# An antibody Fv on a helical face of YwlE

The surface covered by this binder was mostly a single helix of YwlE, a bacterial low molecular weight protein-tyrosine-phosphatase, together with the loop leading into it. Acidic side chains clustered in the loop and the first turns of the helix, beside a nonpolar stretch of isoleucine and leucine.

The target sequence: MNFLFICSKNQWRSPTAERIFGSHIGIHTRSAGTSRNARHSVNHADIEWADLIFVMEHKHKKHLAQYFGNLLSTKTVIVLDISDDYGYMDDELIEILTLSVSPYLPSLEPTT

The starting Fv, heavy and light variable domains: VH: EVTLKESGPALVKPTQTLTLTCTFSGFPFDKYFEAVGWIRQPPGKALEWLANIRDFDEKFYNPSLKNRLTISKDTSKNQVVLTMTNMDPVDTATYYCARHLAGEGDVWGQGTMVTVSS VL: DIQMTQSPSSLSASVGDRVTITCLASEDVKILLAWYQQKPGKAPKLLIYAGSRLQSGVPSRFSGSGSGTDYTLTISSLQPEDFATYYCQQRRRGQWTFGGGTKVEIK

Structure prediction before any mutation:
Amino acid sequence: MNFLFICSKNQWRSPTAERIFGSHIGIHTRSAGTSRNARHSVNHADIEWADLIFVMEHKHKKHLAQYFGNLLSTKTVIVLDISDDYGYMDDELIEILTLSVSPYLPSLEPTT
Amino acid sequence: EVTLKESGPALVKPTQTLTLTCTFSGFPFDKYFEAVGWIRQPPGKALEWLANIRDFDEKFYNPSLKNRLTISKDTSKNQVVLTMTNMDPVDTATYYCARHLAGEGDVWGQGTMVTVSS
Amino acid sequence: DIQMTQSPSSLSASVGDRVTITCLASEDVKILLAWYQQKPGKAPKLLIYAGSRLQSGVPSRFSGSGSGTDYTLTISSLQPEDFATYYCQQRRRGQWTFGGGTKVEIK
């Protein structure tokens, strides 16, 4: 499954999510930002690639709807409600991301 | 299956040190943000968190009790140990150990009753 | 230190009633909030984690809501097995701070 993580600048929140879930079996991750000045500004190919889109704040969902409307209408967008209070790989950020994203992960351990 | 079991003395005299052991199974205690900790409940009263310890040996203590508490782990024995000094009759409670892991459910032990009296 | 204020401390209700229990934190707990049910002589049982996520095996009549400092547990239609004491717990910064509890009794 392809997970796309979106914040504004693509410096802290979304790269953290990309890294911590990118090692999960069965998951491929990307991150991007809504700002033109982001490290990687979100584009049409990112939206097409994604199976699930995780945005940090409601404003990011609004931005995606404005600029990618028709393409986005076929995608599931999940708002995580994670404010811009964290640096890259901040321990609390990792904990909040883990709690918020884990329900969408495939099973971590097979039953025997 | 994840399980935890508390062990220690049922009766402690005032001023003595209480040592409680949480023996766990079903997890290697090696996950990021996995924590095992201690909570107590005096008879008829609210739950009170005491301390917890994470995989990377990071320790957290209830600030009102931190001068009396020490938590440690020995993962080779599947144990988390709590020491509480200078016990008093008001410390009479059921003591629970519990495991928390982000994105997973909690597991609690059944609890052990500790009475502090002469 | 984050302090948790839970209200009410007790309530009486009838089977079928909608029950609402509130927790206020002294600072933002960043959704690191859980709700527990405890029956006499038993360990607490997790109902809700991450502020609003239903634990596996918990009936859908239980729901959690809120953000920041203000969190609510709701039981949409109280059942006989729901008469218990309920606790919130915040987990921010490694601290497992409980609220004072709410005893739900038969009216």

Nothing here was measured, as all structures and binding effects were computational predictions. Numbering runs sequentially along each chain, with no antibody scheme. Binder residues are marked heavy or light, and the rest belong to the target.

In the starting model, heavy Y32 and heavy F33 lay against target D91 and I94, while heavy R54 paired with target E95. Light I31 and light L32 met target I96, flanked by salt bridges from light K30 to target D85 and from light R92 to target E92. Each trial was made from, and compared with, the best design up to that point, which we will call the parent sequence.

## The light chain against the middle of the helix

In the first trial we examined light L32K, and the result was a loss of predicted binding relative to the parent sequence. The leucine, in CDR-L1, had rested on target E95, I96 and L99. The lysine variant could not be placed reliably, so its contacts were unknown. A positive charge might seem suited to a nearby glutamate, but it may have been costly beside two hydrophobic side chains.

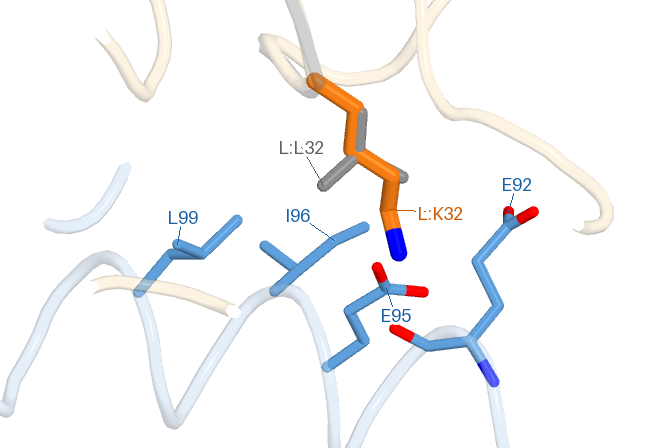
Light L32K overlaid on the earlier pose by target E92, E95, I96 and L99, with the old side chain gray, the new one orange and target residues blue. Throughout, dashed lines are the polar contacts of just the one model drawn; only those that persist from model to model count as bonds in the text.

The binder was next modified through light R91Y, and its predicted affinity fell. This CDR-L3 arginine had only grazed target E95, and the tyrosine variant gave no dependable model of the complex. So faint a contact explained little, although removing a positive charge near an acidic surface could have mattered.

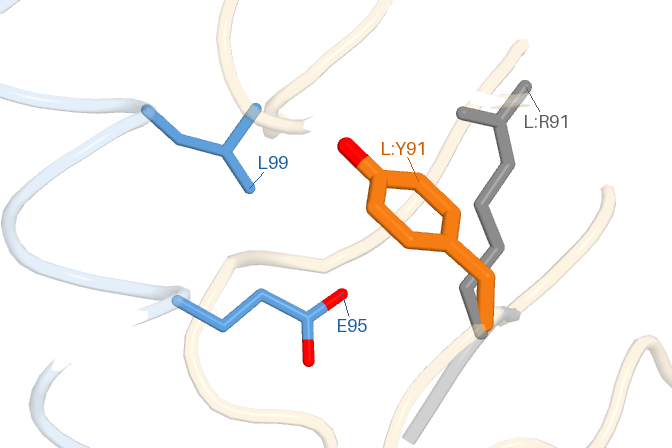
Light R91Y overlaid on the earlier pose, with target E95 and L99.

Then came light L32N, and the computed verdict was a loss. Again no trustworthy arrangement emerged. Asparagine is close to leucine in size but polar, which suggested that target I96 and L99 preferred a nonpolar neighbor. The starting design remained the parent sequence.

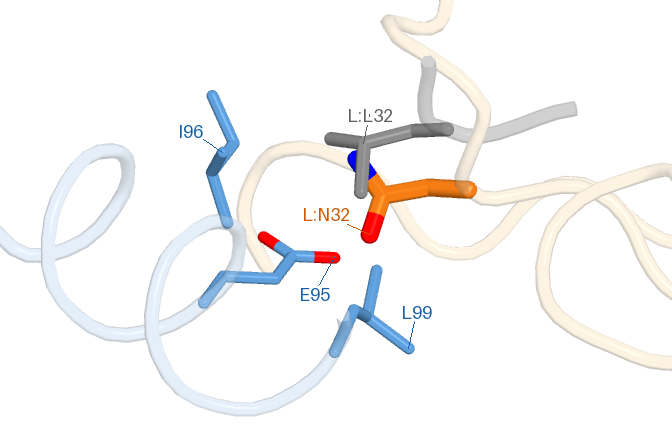
Light L32N with target E95, I96 and L99.

## The heavy chain at the start of the helix

If heavy F33A/D106M were made, the next prediction said, binding would be greatly improved. The CDR-H1 phenylalanine had leaned on target D91, I94 and E95. Alanine kept the contacts with D91 and I94, and its backbone formed a hydrogen bond to D91. Heavy position 106, in CDR-H3, had no consistent contact as either aspartate or methionine.

The surroundings rearranged too. Heavy Y32 reached target M89, heavy H100 hydrogen-bonded to target E95, and heavy A102 exchanged target L99 for E95. Meanwhile heavy R54 lost its salt bridge to E95, and light R53 lost a hydrogen bond to the backbone of target S100. Removing the ring may have let the heavy chain settle differently, but the replacements came together and neither could take the credit alone. Both were carried forward.

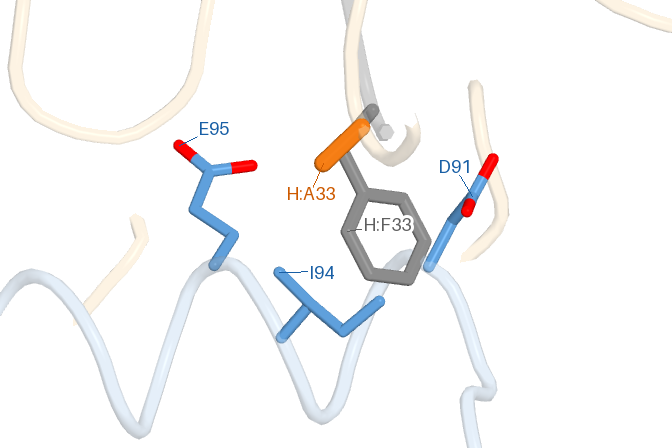
Heavy F33A with target D91, I94 and E95, the old binder overlaid on the new pose.

## The light-chain loops and the margins of the site

Now, when it came to light K30Y, predicted binding got worse. The CDR-L1 lysine had hydrogen-bonded to target S83, formed a salt bridge with D85 and touched I96. Tyrosine hydrogen-bonded to both S83 and D85, kept I96 and added target Y86. The added ring contact apparently did not make up for losing a flexible, positively charged side chain beside this acidic loop.

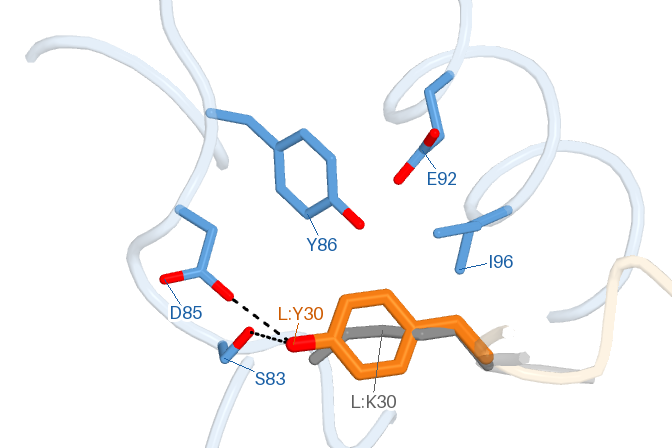
Light K30Y with target S83, D85, Y86 and I96.

After light L32N, tried again in the new parent sequence, the computed affinity was far lower. Here the leucine sat against target E92, E95 and I96, and the asparagine variant once more could not be positioned with any certainty. The heavy-chain replacements had evidently not relieved the need for leucine, which can cover the carbon stems of glutamates as well as an isoleucine.

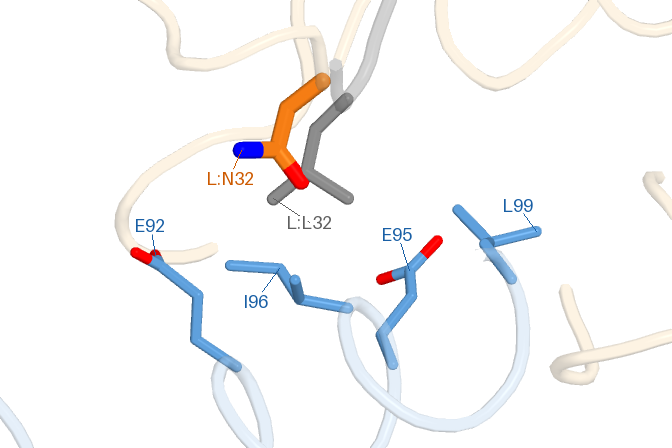
Light L32N overlaid on the earlier pose, with target E92, E95, I96 and L99.

We then examined light G51I, and the result was a predicted gain over the parent sequence. Neither glycine nor isoleucine at this CDR-L2 position stayed in touch with the target. Nearby, light I31 gained contact with target I96, while light K30 lost its bonds to target S83 and D85. The contacts did not clearly explain the gain, though a larger, less flexible residue may have braced the loops. Light G51I joined the parent sequence.

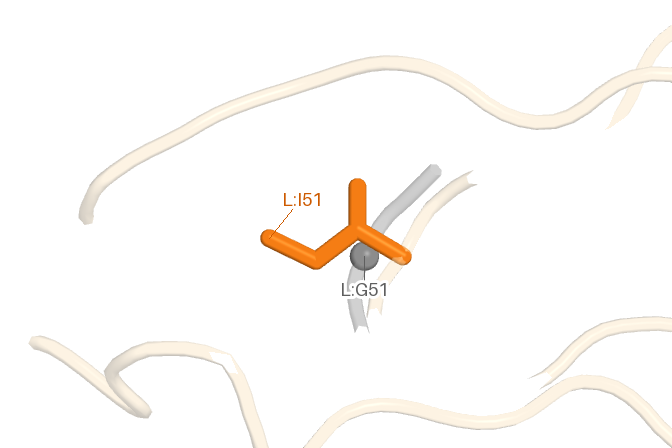
Light G51I, with no target residue near enough to be drawn.

The following trial modified the binder through heavy E34M, and its modelled affinity fell. Neither side chain at this CDR-H1 position made a lasting contact with the target, so the interface offered no explanation. The glutamate may have had a structural role within the Fv, and it was retained.

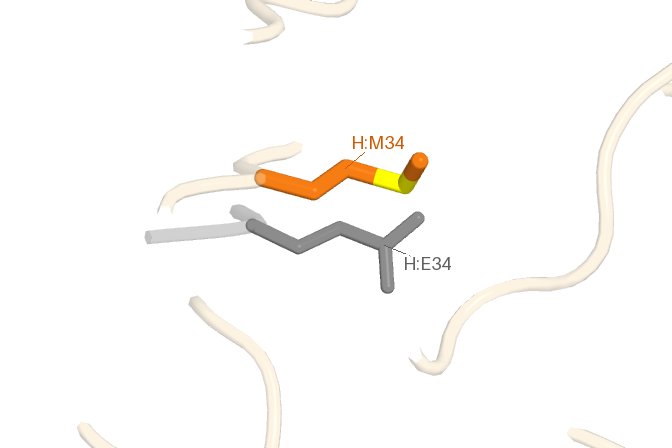
Heavy E34M, with no target residue close enough to appear.

Next was light I31P/R91D, and the computed verdict was a large loss. The CDR-L1 isoleucine had covered target I96 and L99, whereas proline reached only I96. Light R91 by now formed a salt bridge with target E95, and aspartate put a negative charge beside that glutamate instead. The binder shifted on the target, and light K30 came away from I96. Charge repulsion and a constrained loop were both plausible causes, but this trial could not separate them.

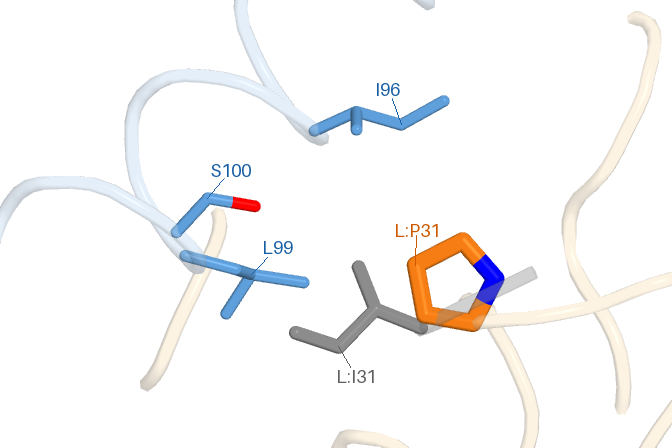
Light I31P with target I96, L99 and S100.

## The heavy-chain loops around target D91

If heavy A33Y were made, binding was expected to be compromised. Tyrosine preserved the contact with target I94 but gave up alanine's backbone hydrogen bond to D91. A salt bridge that heavy R54 made with D91 in this parent sequence also disappeared. Alongside the earlier phenylalanine, this suggested that an aromatic ring fitted here less well than a small side chain.

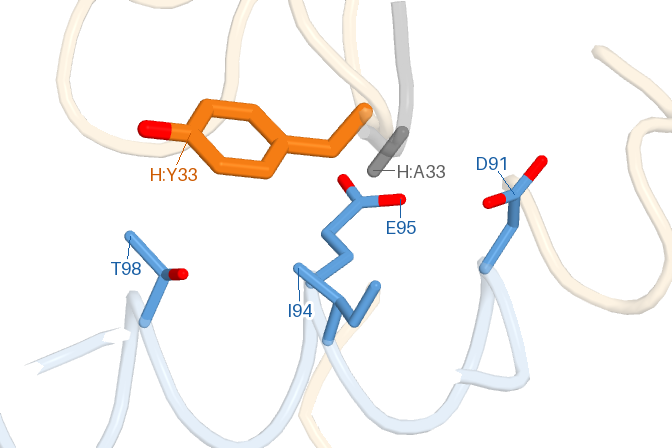
Heavy A33Y with target D91, I94, E95 and T98.

When it came to heavy F56K, predicted binding got better. The CDR-H2 phenylalanine had found no regular partner on the target, whereas lysine formed a salt bridge with D91. That aspartate gave up its bonds to the heavy A33 backbone and to heavy R54, and heavy Y32 gained contact with target I20. Heavy D55 and heavy E58 also lay near D91, so the lysine may have helped by offsetting a crowd of negative charges. This replacement was carried forward.

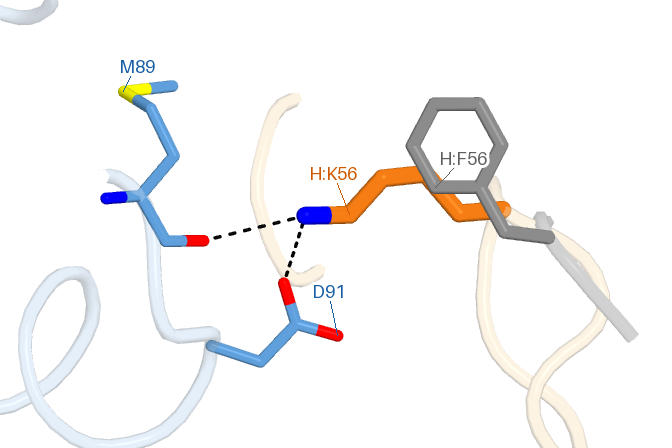
Heavy F56K with target M89 and D91.

## The patch around target I96 and the rim of the interface

After light K30W, the predicted affinity was lower. In this parent sequence the lysine again hydrogen-bonded to target S83 and lay along I96. Tryptophan touched target I82 and I96 but lacked the hydrogen bond, and light R92 stopped packing against target E92. As with tyrosine, a ring seemed a poor substitute for lysine at this polar edge.

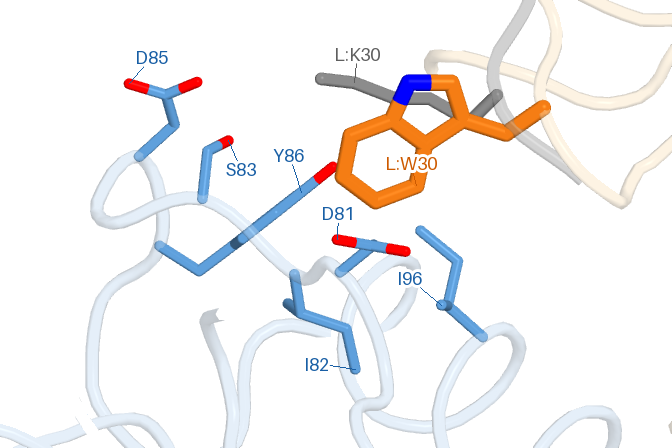
Light K30W with target I82, S83, D85 and I96.

We examined light L32W next, and the result was a large loss of predicted binding. Tryptophan met target E92, E95 and I96, just as leucine had, and added a hydrogen bond to E95. Heavy R54 also regained its salt bridge with target D91. However, light K30, light R53 and light R92 lost their packing against target I96, P103 and E92, respectively. The bulky ring may have held its neighbors off the helix.

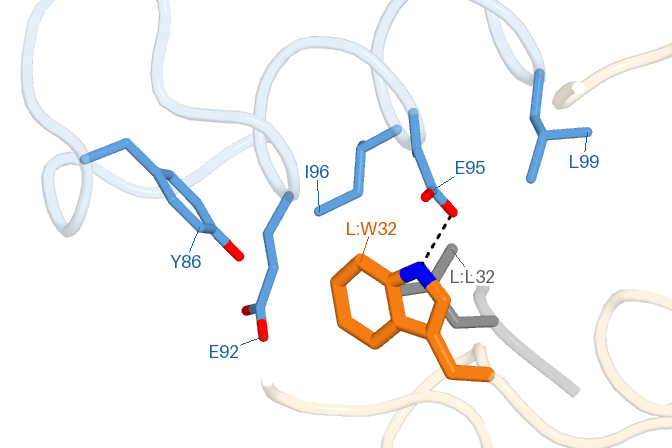
Light L32W with target Y86, E92, E95, I96 and L99.

The binder was then modified through light S52D, and its computed affinity held roughly steady. Neither serine nor aspartate at this CDR-L2 position engaged the target, which probably explained why an extra negative charge was tolerated. The parent sequence kept its serine.

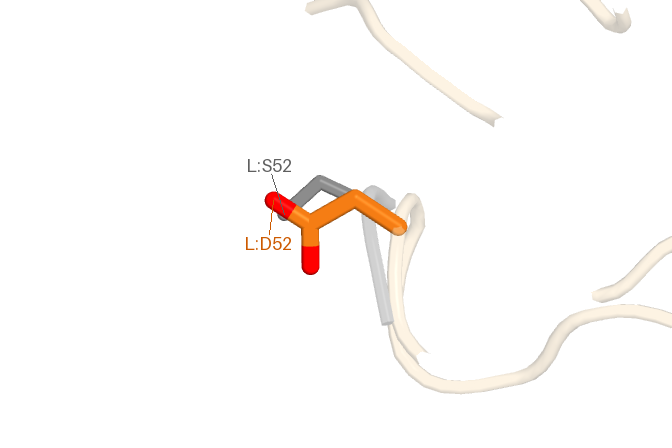
Light S52D, with no target residue within drawing distance.

For light L32H, the predicted verdict was a large loss. Histidine also kept leucine's contacts with target E92, E95 and I96 and hydrogen-bonded to E95. Heavy R54 paired with target D91, but light K30 left target I96, and light R53 traded its packing on target P103 for L99. Size alone could not account for lysine, asparagine, tryptophan and histidine all falling short. The site seemed to favor leucine's combination of shape and nonpolar character.

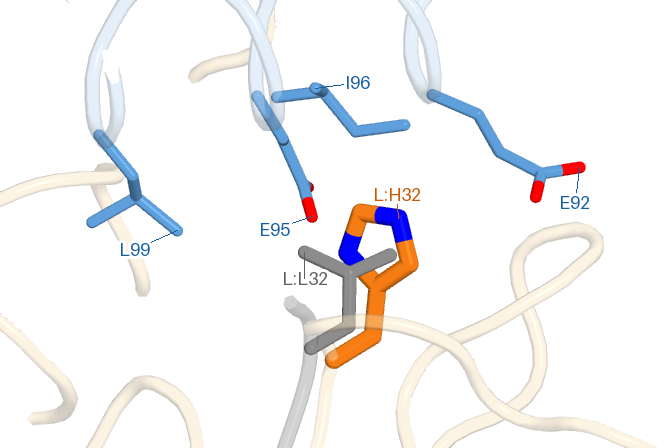
Light L32H with target E92, E95, I96 and L99.

If heavy K56D were made, the prediction ran, binding would be weakened. The lysine's salt bridge with target D91 gave way to two carboxylates close together. With lysine ranked above both phenylalanine and aspartate, positive charge was the likeliest source of its advantage, and it stayed.

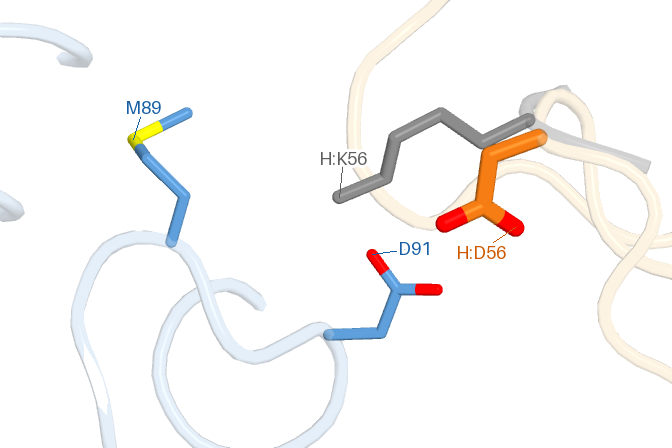
Heavy K56D with target M89 and D91.

## The whole interface

The best design overall carried heavy F33A/F56K/D106M and light G51I. Its predicted binding was far better than that of the starting Fv, and its interface was modelled with confidence.

Its sequence: VH: EVTLKESGPALVKPTQTLTLTCTFSGFPFDKYAEAVGWIRQPPGKALEWLANIRDKDEKFYNPSLKNRLTISKDTSKNQVVLTMTNMDPVDTATYYCARHLAGEGMVWGQGTMVTVSS VL: DIQMTQSPSSLSASVGDRVTITCLASEDVKILLAWYQQKPGKAPKLLIYAISRLQSGVPSRFSGSGSGTDYTLTISSLQPEDFATYYCQQRRRGQWTFGGGTKVEIK

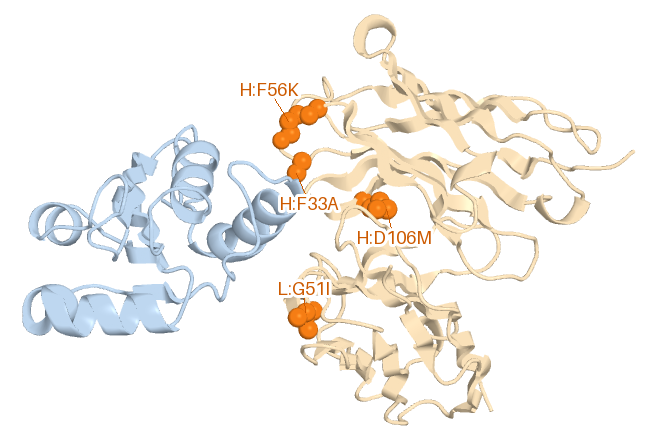
The whole final complex, with the target pale blue, the binder pale orange and side chains that differ from the start shown as orange spheres.

What did this target want from a binder? Along the helix, the predictions favored aliphatic side chains of moderate size, above all light L32 against target E92, E95 and I96. In the final model light I31 covered target I96 and L99, light Y49 and light A50 also met L99, and heavy A102 touched target E95 and T98. Heavy Y32 lay against target I20, M89 and I94 and hydrogen-bonded to R19. Of this group, only light L32 was tested on its own.

Around that center, the predictions favored positive, flexible side chains: heavy K56 at target D91, light R91 at target E95 and light K30 by target S83, with the untested light R92 pairing with target E92. They also preferred a small residue at heavy 33 and, for less clear reasons, isoleucine at light 51 and glutamate at heavy 34. They argued against acidic residues facing target D91 or, less certainly, E95, against aromatic rings at light 30, light 91 or heavy 33, and most consistently against polar or bulky replacements for light L32, even those that offered a new hydrogen bond.